# An antibody interface with a bacterial glyoxalase-family protein

The target was a bacterial glyoxalase/fosfomycin resistance/dioxygenase domain-containing protein.

Target sequence: MELGQFSVSLTVKDIAKSKAFYETLGFNAHPECGSIADKWLILQKDTTVIGLFEGMFESNILTFNPTDVRAIEKHLQDNGIAIDSPTKGDAGPTHCVLKDPDGNSIMFDQF

Starting antibody Fv, with heavy (H:) and light (L:) chains each numbered sequentially: VH: QVQLVQSGAEVKKPGSSVKVSCKASGYSSVFYQDSWVRQAPGQGLEYLGYITNINGIANYNEKFKGRVTITADKSTSTAYMELSSLRSEDTAVYYCARIELNLTHGTNKYVWGQGTMVTVSS VL: DVVMTQSPLSLPVTLGQPASISCRSSQSLLDSNGNNFLNWFQQRPGQSPRRLIYKASNRDSGVPDRFSGSGSGTDFTLKISRVEAEDVGVYYCMQSYSGRSTFGQGTKLEIK

Folding the sequences together gives this model.
């Protein structure tokens, strides 16, 4: 079962300050994905991807891009794991959101 | 996949306004931007601006900032572009284009509407 | 704004022959991760634009492999290895490096 590529989506209080912080670590903003003015943006360094979101999410999110989110959802449900926001429809792009045992949010987004 | 269907052609007098709609159907990504581009007859493409779906923040090409307004209605899955104080040089085909965004890679997909002809004449 | 300059503006070509279109930007489109944020669009007569190439060299979905993009920084090229009748139209480069995307003037490809 392939979970896909990973990023973390961080809730931030001041996106400009957070952007500057990660830039000191060698991250660069993705020019096609958000901006300070948009109150969200994506940072990348090598294979590491971090999203910054000001005022959009209640908690940080571990995000995966699988090729088959419905199979992942079914597997989780078959193992007794609750899904907070389920997939929609029978086919095509969709996503689901759940929490791990410690309350950390996980999103599987099939693009 | 998402499909974009725009409102029909319009004939307008100078000094009036036009509001073009762009209705989306089908699945779209969690994050996207709806952008607007125009093309005068026999001319190239000209960018007007965009709106980000999740927070409703619009950004405009400075050339049009005082005359263009871009909005969206999530309940109807429809984006709008309104251009005021129309002049004859605003005669063009107006396109909406959706840029669907991938949160893990920043890759994107473009989907275009069919275009809306706006003719400004006396 | 970033100025995008295409050449030639008119490109008559014989069927089956190669075609090449140049695009120059007024500033570098290369980021520190090695990505060039330059796109190529095709607009066939009477149709909406269609993206052919993103990030300078990546073909979009469903784009035939006779289309290729190359270049880096400020200088970019779209090539068609063997022009077909359906390739008639106008080709635009577009930078997506800044938040306000800008297009080149367009190159009209015609079969002579």
């Amino acid at each position: 079962m392939e979970l896909g590529q990973f990023s973390v989506s961080l809730t931030v209080k001041d996106i400009a300050k957070s952007k500057a912080f990660y830039e000191t670590l060698g991250f660069n903003a993705h020019p096609e994905c958000g901006s300070i003015a948009d109150k969200w943006l994506i940072l990348q360094k090598d294979t590491t991807v971090i999203g910054l979101f000001e005022g959009m999410f209640e908690s940080n999110i571990l995000t995966f891009n699988p090729t088959d989110v419905r199979a992942i959802e079914k597997h989780l449900q078959d193992n007794g794991i609750a899904i907070d926001s389920p997939t929609k429809g029978d086919a095509g792009p969709t996503h689901c959101v759940l929490k791990d045992p410690d309350g950390n949010s996980i999103m599987f987004d099939q693009f | 996949q998402v499909q974009l269907v725009q409102s029909g052609a319009e004939v307008k007098k100078p000094g009036s306004s036009v509001k073009v709609s762009c209705k989306a159907s089908g699945y779209s990504s969690v994050f996207y931007q709806d952008s607007w581009v125009r093309q005068a007859p026999g001319q190239g493409l000209e960018y007007l601006g965009y709106i980000t779906n999740i927070n409703g923040i619009a950004n405009y090409n400075e050339k049009f900032k005082g005359r263009v307004t871009i909005t969206a209605d999530k309940s109807t899955s429809t984006a709008y572009m309104e251009l005021s104080s129309l002049r004859s040089e605003d005669t063009a085909v107006y396109y909406c284009a959706r840029i669907e965004l991938n949160l893990t890679h920043g890759t994107n997909k473009y989907v275009w509407g069919q275009g809306t002809m706006v003719t400004v004449s006396s | 704004d970033v100025v995008m300059t295409q050449s030639p503006l008119s490109l008559p070509v014989t069927l089956g022959q190669p075609a090449s279109i140049s695009c120059r930007s007024s500033q570098s489109l290369l980021d520190s991760n090695g990505n060039n944020f330059l796109n190529w669009f095709q607009q066939r007569p009477g149709q909406s634009p269609r993206r052919l190439i993103y990030k300078a060299s990546n073909r979009d979905s469903g784009v035939p492999d006779r289309f290729s993009g190359s270049g880096s920084g400020t200088d970019f090229t779209l090539k068609i290895s063997r022009v077909e009748a359906e390739d008639v139209g106008v080709y635009y480069c577009m930078q997506s490096y800044s938040g306000r995307s800008t297009f080149g003037q367009g190159t009209k490809l015609e079969i002579k």

All structures and changes in binding described here were computed by a model rather than measured.

## Heavy-chain loops and their light-chain neighbours

Step 1 mutated H:Tyr27 to Phe, and the design ranked worse than the start. The tyrosine had rested against target Pro93 and Thr94, whereas phenylalanine found no lasting contact. H:Ser28 gained a hydrogen bond to the target's Pro93 backbone, but H:Ser29, H:Glu100 and H:Lys109 all left target Phe111. The hydroxyl may therefore have helped seat this whole region.

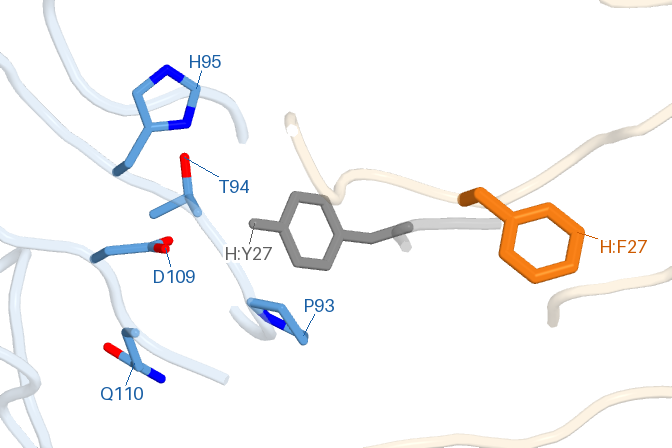
H:Tyr27 to Phe, with the old side chain in gray, the new one in orange, and target residues including Pro93, Thr94 and His95 in blue. Only one of the repeated predictions is pictured each time, with dashes for its possible hydrogen bonds; the text follows the consensus of the predictions, so the two can differ.

In step 2, H:Thr104 to Asn was predicted to be neutral. Asparagine preserved the contacts with target Gln5, Ser7 and Asn65 and added hydrogen bonds to Gln5 and Ser7. These may only have repaid the cost of removing water from a larger polar group. The start remained the best design so far.

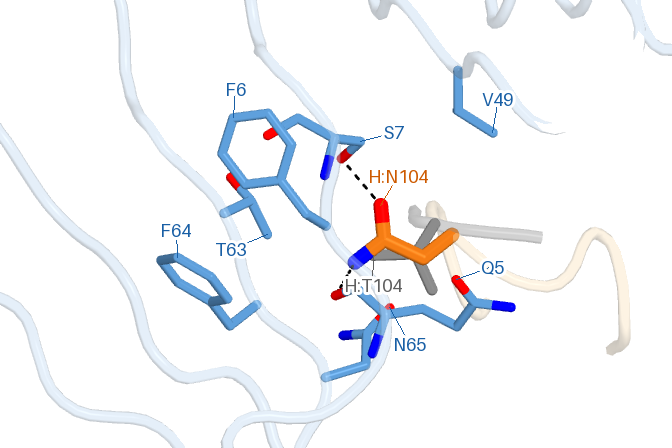
H:Thr104 to Asn beside target Gln5, Ser7 and Asn65.

Step 3 combined H:Tyr50 to Gln with H:Asn55 to Val and ranked far worse. Both original residues had formed hydrogen bonds with target Asp38, the asparagine with its backbone. Valine's side chain cannot do this, and glutamine lacks tyrosine's ring. The model could not place the variant reliably, so a lost hold on Asp38 was only an inference.

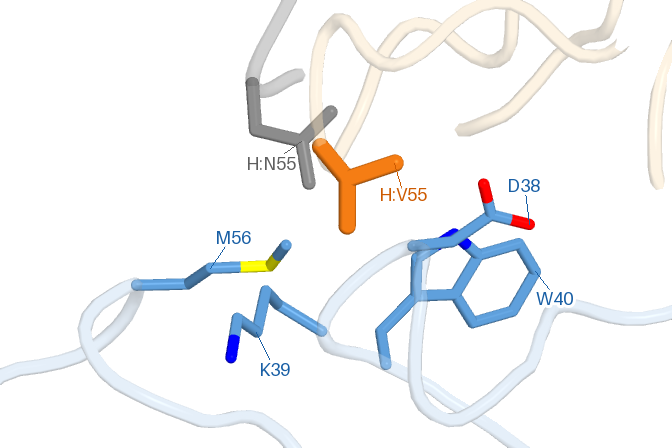
H:Asn55 to Val, laid onto the earlier design's pose, near target Asp38, Lys39 and Met56.

H:Ser29 to Lys and H:Leu101 to Gln, paired in step 4, made the antibody less likely to bind, by the model. Lysine formed a salt bridge with target Asp109, while glutamine stayed against target Trp40 and hydrogen-bonded to the Glu32 backbone. However, H:Tyr27 lost target Pro93 and Thr94. The new polar bonds apparently did not offset that loss, or the cost of replacing a hydrophobic leucine.

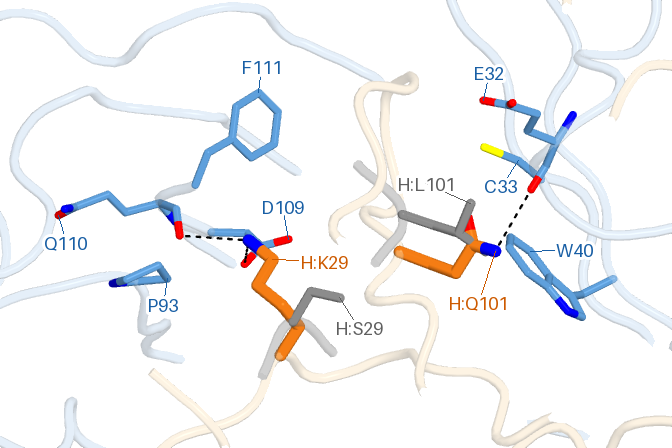
H:Ser29 to Lys and H:Leu101 to Gln, with target Glu32, Trp40, Asp109 and Phe111.

Step 5, H:Thr104 to Ser with L:Ser96 to Met, was predicted to be deleterious. H:Ser104 kept the hydrogen bond to target Asn65 but, lacking threonine's methyl group, no longer lay against Gln5 and Ser7. L:Met96 gave up the hydrogen bond to target Glu32 and found no stable replacement. Either loss could have been responsible.

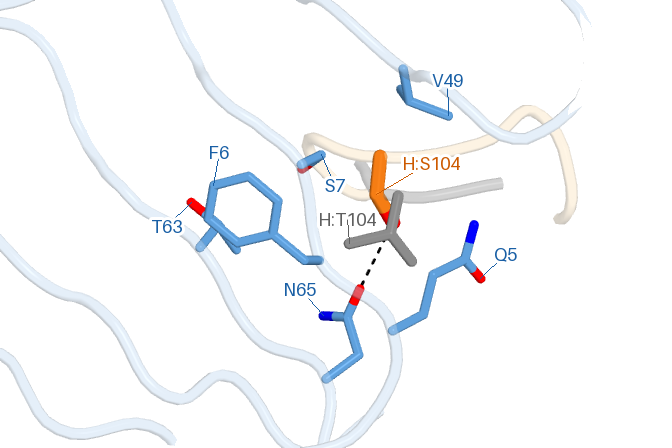
H:Thr104 to Ser near target Gln5, Ser7 and Asn65.

With H:Asn59 to Ile and H:Asn102 to Asp, step 6 ranked worse. Isoleucine touched target Asp38 without the former hydrogen bond, and aspartate lost the contact with target Phe111. The antibody also adopted a different pose, making it hard to attribute the result to either local change.

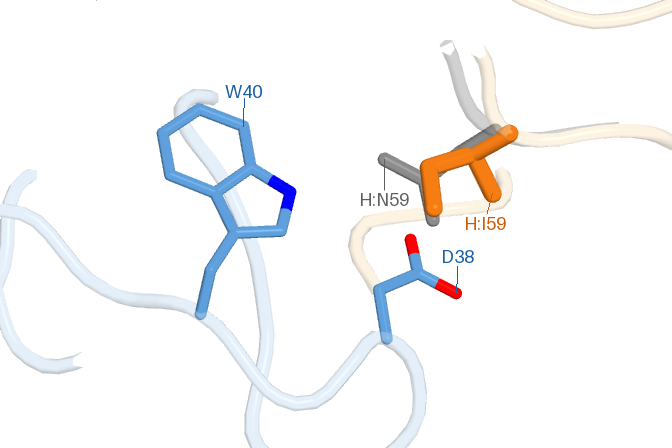
H:Asn59 to Ile near target Asp38 and Trp40, with the old binder laid onto the new pose.

Step 7 changed H:Glu100 to Asp and H:Asn102 to Leu, a pair predicted to be strongly deleterious. Both original side chains had leaned on target Phe111. Shortening one and removing the other's amide might have disturbed CDR-H3, the third heavy-chain binding loop, but no dependable structure emerged to show this.

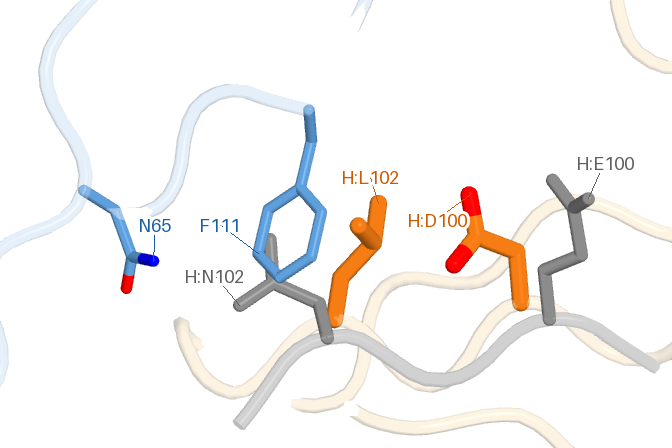
H:Glu100 to Asp and H:Asn102 to Leu, with target Asn65 and Phe111.

Step 8 introduced H:Phe31 to Trp and L:Ser96 to Thr, and the model judged binding less likely. Threonine retained serine's hydrogen bond to target Glu32. Tryptophan kept target Phe57 but exchanged Phe53 for Met56, suggesting that the larger ring fitted differently. Elsewhere, H:Tyr27 shifted off target Thr94, and L:Tyr97 lost target Pro31.

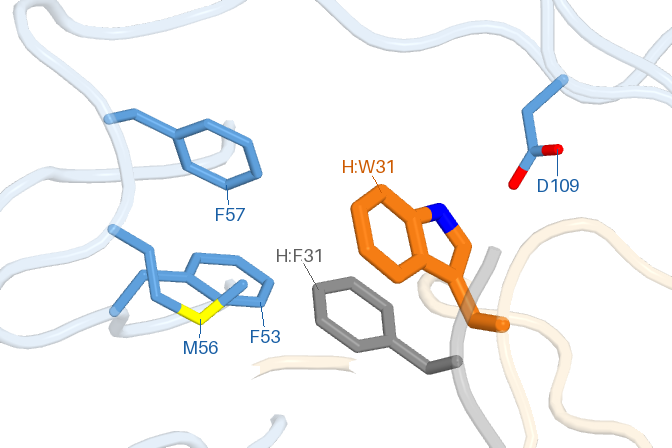
H:Phe31 to Trp among target Phe53, Met56 and Phe57.

## CDR-H3 and its surroundings

The single mutation of step 9, H:Gly106 to Arg, ranked worse. Glycine had only grazed target Glu32 and Cys33, and arginine settled against both without forming a salt bridge. Meanwhile H:Ser29, H:Glu100 and H:Lys109 lost target Phe111, as in step 1. Accommodating the long, charged side chain may have pulled the antibody away from that residue.

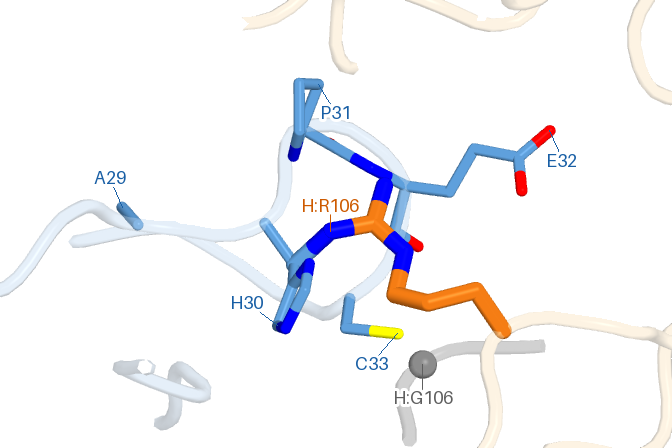
H:Gly106 to Arg beside target His30, Glu32 and Cys33.

In step 10, H:Leu101 to Glu and H:Asn108 to Tyr left the design far less likely to bind, by the model. Leucine had contacted target Trp40, and asparagine had hydrogen-bonded to target Glu32. The new pose was too uncertain to interpret, although placing a negative charge near Glu32 while replacing its bonding partner was a plausible cause.

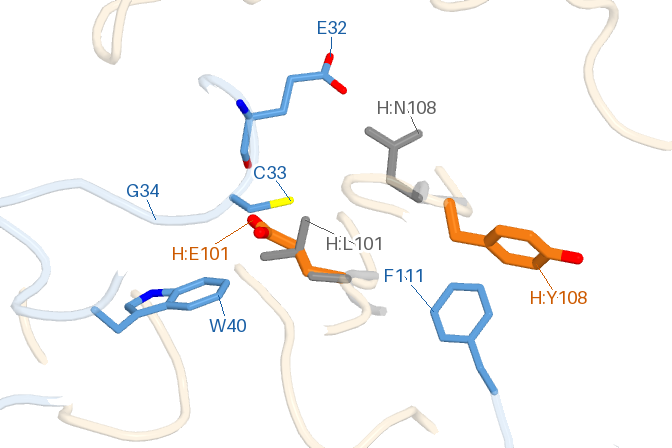
H:Leu101 to Glu and H:Asn108 to Tyr, with target Glu32, Trp40 and Phe111.

Step 11 joined H:Tyr27 to Phe with H:Asn102 to Phe and ranked far worse. No reliable pose showed what became of their contacts with target Pro93, Thr94 and Phe111. Because H:Tyr27 to Phe alone had cost less, the bulky ring replacing H:Asn102 probably added to the damage. The starting sequence was still the best design so far.

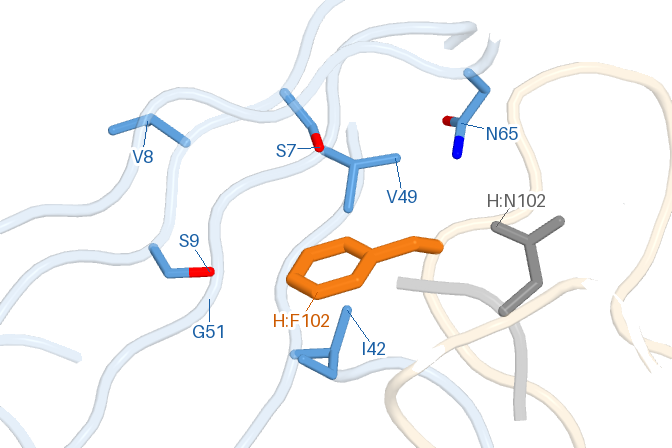
H:Asn102 to Phe near target Ser7, Ser9, Ile42 and Asn65.

## CDR-H1 and the light chain

H:Val30 to Pro, in step 12, was predicted to be beneficial and gave the best design so far. Proline lay against target His95 as valine had, and H:Ser29 lost target Phe111, so the contacts did not explain the gain. Proline restricts the backbone and may have steadied the loop in a suitable shape.

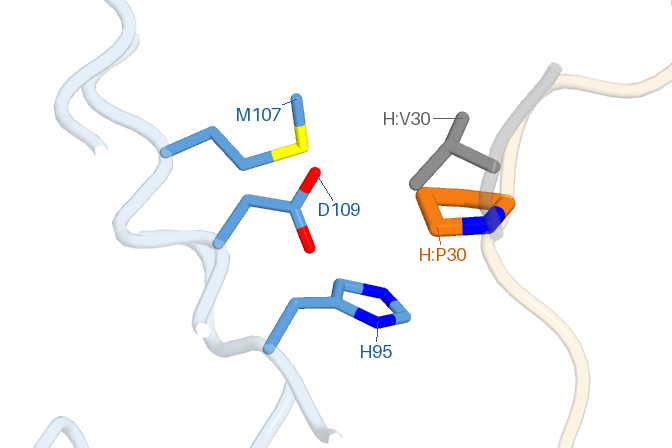
H:Val30 to Pro beside target His95, Met107 and Asp109.

Step 13 added H:Phe31 to Tyr and L:Ser101 to Arg to that design, and the result ranked far worse. Phenylalanine had been nestled against target Trp40, Phe53 and Met56, whereas tyrosine merely brushed Ser9, Phe57, Ile61 and Met107. The arginine scarcely reached target Glu32. A hydroxyl may have been poorly tolerated in the hydrophobic patch, and the pair was discarded.

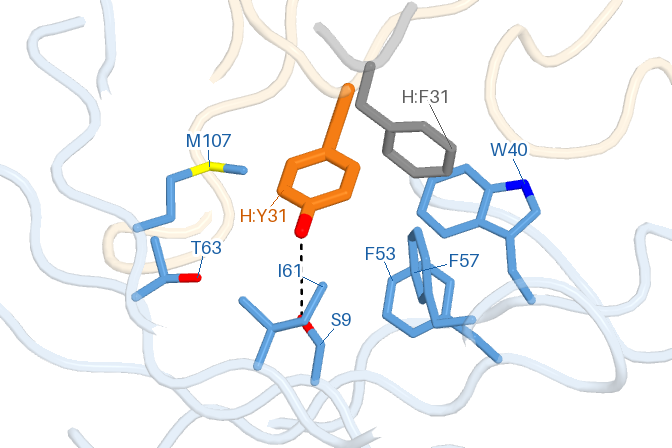
H:Phe31 to Tyr among target Trp40, Phe53, Phe57 and Met107.

Step 14 paired L:Asp31 to Trp with L:Ser101 to Arg, making the antibody more likely to bind, by the model. Aspartate had hardly reached target Pro31, but tryptophan's broad ring spread across Asn28, Ala29, His30 and Pro31. Arginine again only skimmed target Glu32. The contacts pointed to tryptophan as the source of this gain, and to tyrosine as the problem in step 13, though neither was tested alone. Both step 14 mutations were carried forward.

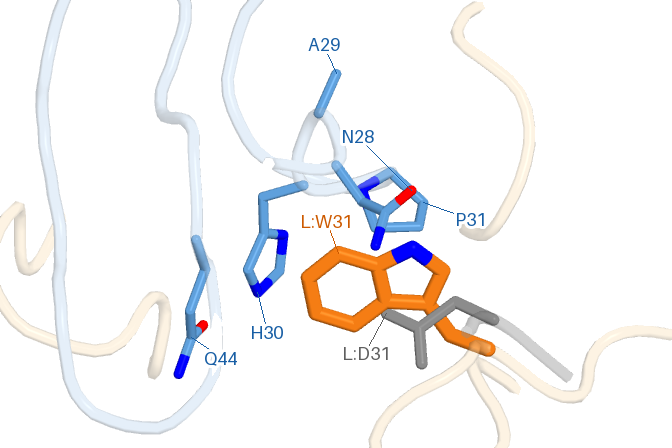
L:Asp31 to Trp along target Asn28, Ala29, His30 and Pro31.

## CDR-H3 against the target's strands

In step 15, H:Leu103 to Ile with H:Gly106 to Leu ranked better and became the best design so far. H:Ile103 kept target Ile42 but released Trp40 and Phe53, the latter now contacted by H:Phe31. H:Leu106 reached target His30, Ile42, Gln44 and Val49, apparently filling a partly hydrophobic space that neither glycine nor arginine had used. Hydrogen bonding to target Asn65 also passed from H:Thr104 to H:Asn102 and H:His105. The two mutations' contributions could not be separated.

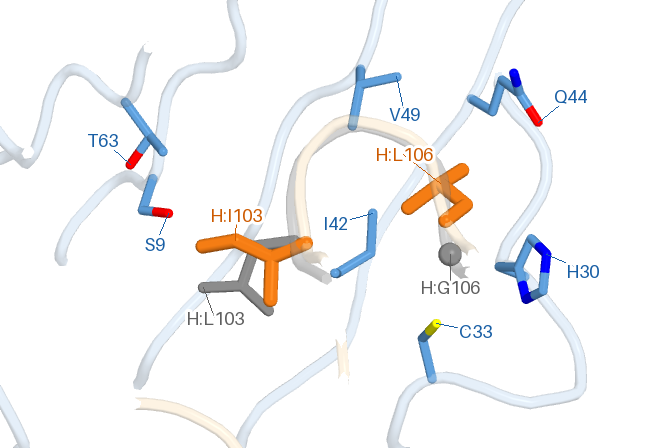
H:Leu103 to Ile and H:Gly106 to Leu, with target His30, Ile42, Gln44 and Val49.

Step 16 mutated H:Leu101 to Lys, which was predicted to be strongly deleterious and was not kept. Lysine hydrogen-bonded to the backbone of target Glu32 but abandoned leucine's contact with Trp40. This suggested a need for a nonpolar side chain against that ring, consistent with the glutamine and glutamate variants in steps 4 and 10.

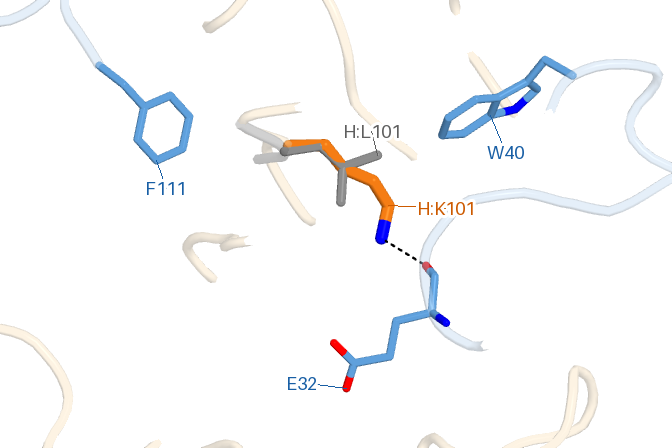
H:Leu101 to Lys near target Glu32, Trp40 and Phe111.

## The whole interface

The best design overall came from step 15. It carried H:Val30 to Pro, H:Leu103 to Ile, H:Gly106 to Leu, L:Asp31 to Trp and L:Ser101 to Arg. It ranked far better than the start, and its interface was predicted with confidence.

Final sequence: VH: QVQLVQSGAEVKKPGSSVKVSCKASGYSSPFYQDSWVRQAPGQGLEYLGYITNINGIANYNEKFKGRVTITADKSTSTAYMELSSLRSEDTAVYYCARIELNITHLTNKYVWGQGTMVTVSS VL: DVVMTQSPLSLPVTLGQPASISCRSSQSLLWSNGNNFLNWFQQRPGQSPRRLIYKASNRDSGVPDRFSGSGSGTDFTLKISRVEAEDVGVYYCMQSYSGRRTFGQGTKLEIK

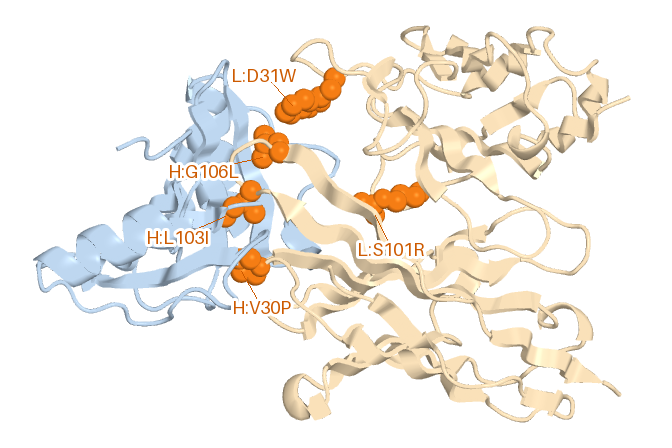
The final complex, with the target in pale blue, the binder in pale orange and side chains differing from the start as orange spheres.

The predictions favored a hydrophobic centre, with H:Phe31 against target Phe53 and Phe57, H:Leu101 against target Trp40, and H:Ile103 and H:Leu106 around target Ile42. Around it, they favored the broad ring of L:Trp31 along the target's Asn28–Pro31 loop, and H:Tyr27 and the rigid H:Pro30 beside target His95.

The preferred design also kept hydrogen-bonding side chains facing polar residues: H:Tyr50 and H:Asn55 at target Asp38, H:Asn108 and L:Ser96 at target Glu32, and H:Asn102 and H:His105 at target Asn65. Asparagine served about as well as H:Thr104.

The changes to avoid, by the model, were polar or charged replacements for H:Leu101, larger rings at H:Phe31, arginine in place of H:Gly106, loss of the H:Tyr27 hydroxyl and substitution of H:Asn102, although several of these lessons rested on paired mutations. Extra hydrogen bonds or a salt bridge brought no predicted benefit in the variants that gave up packing at H:Tyr27 or H:Leu101.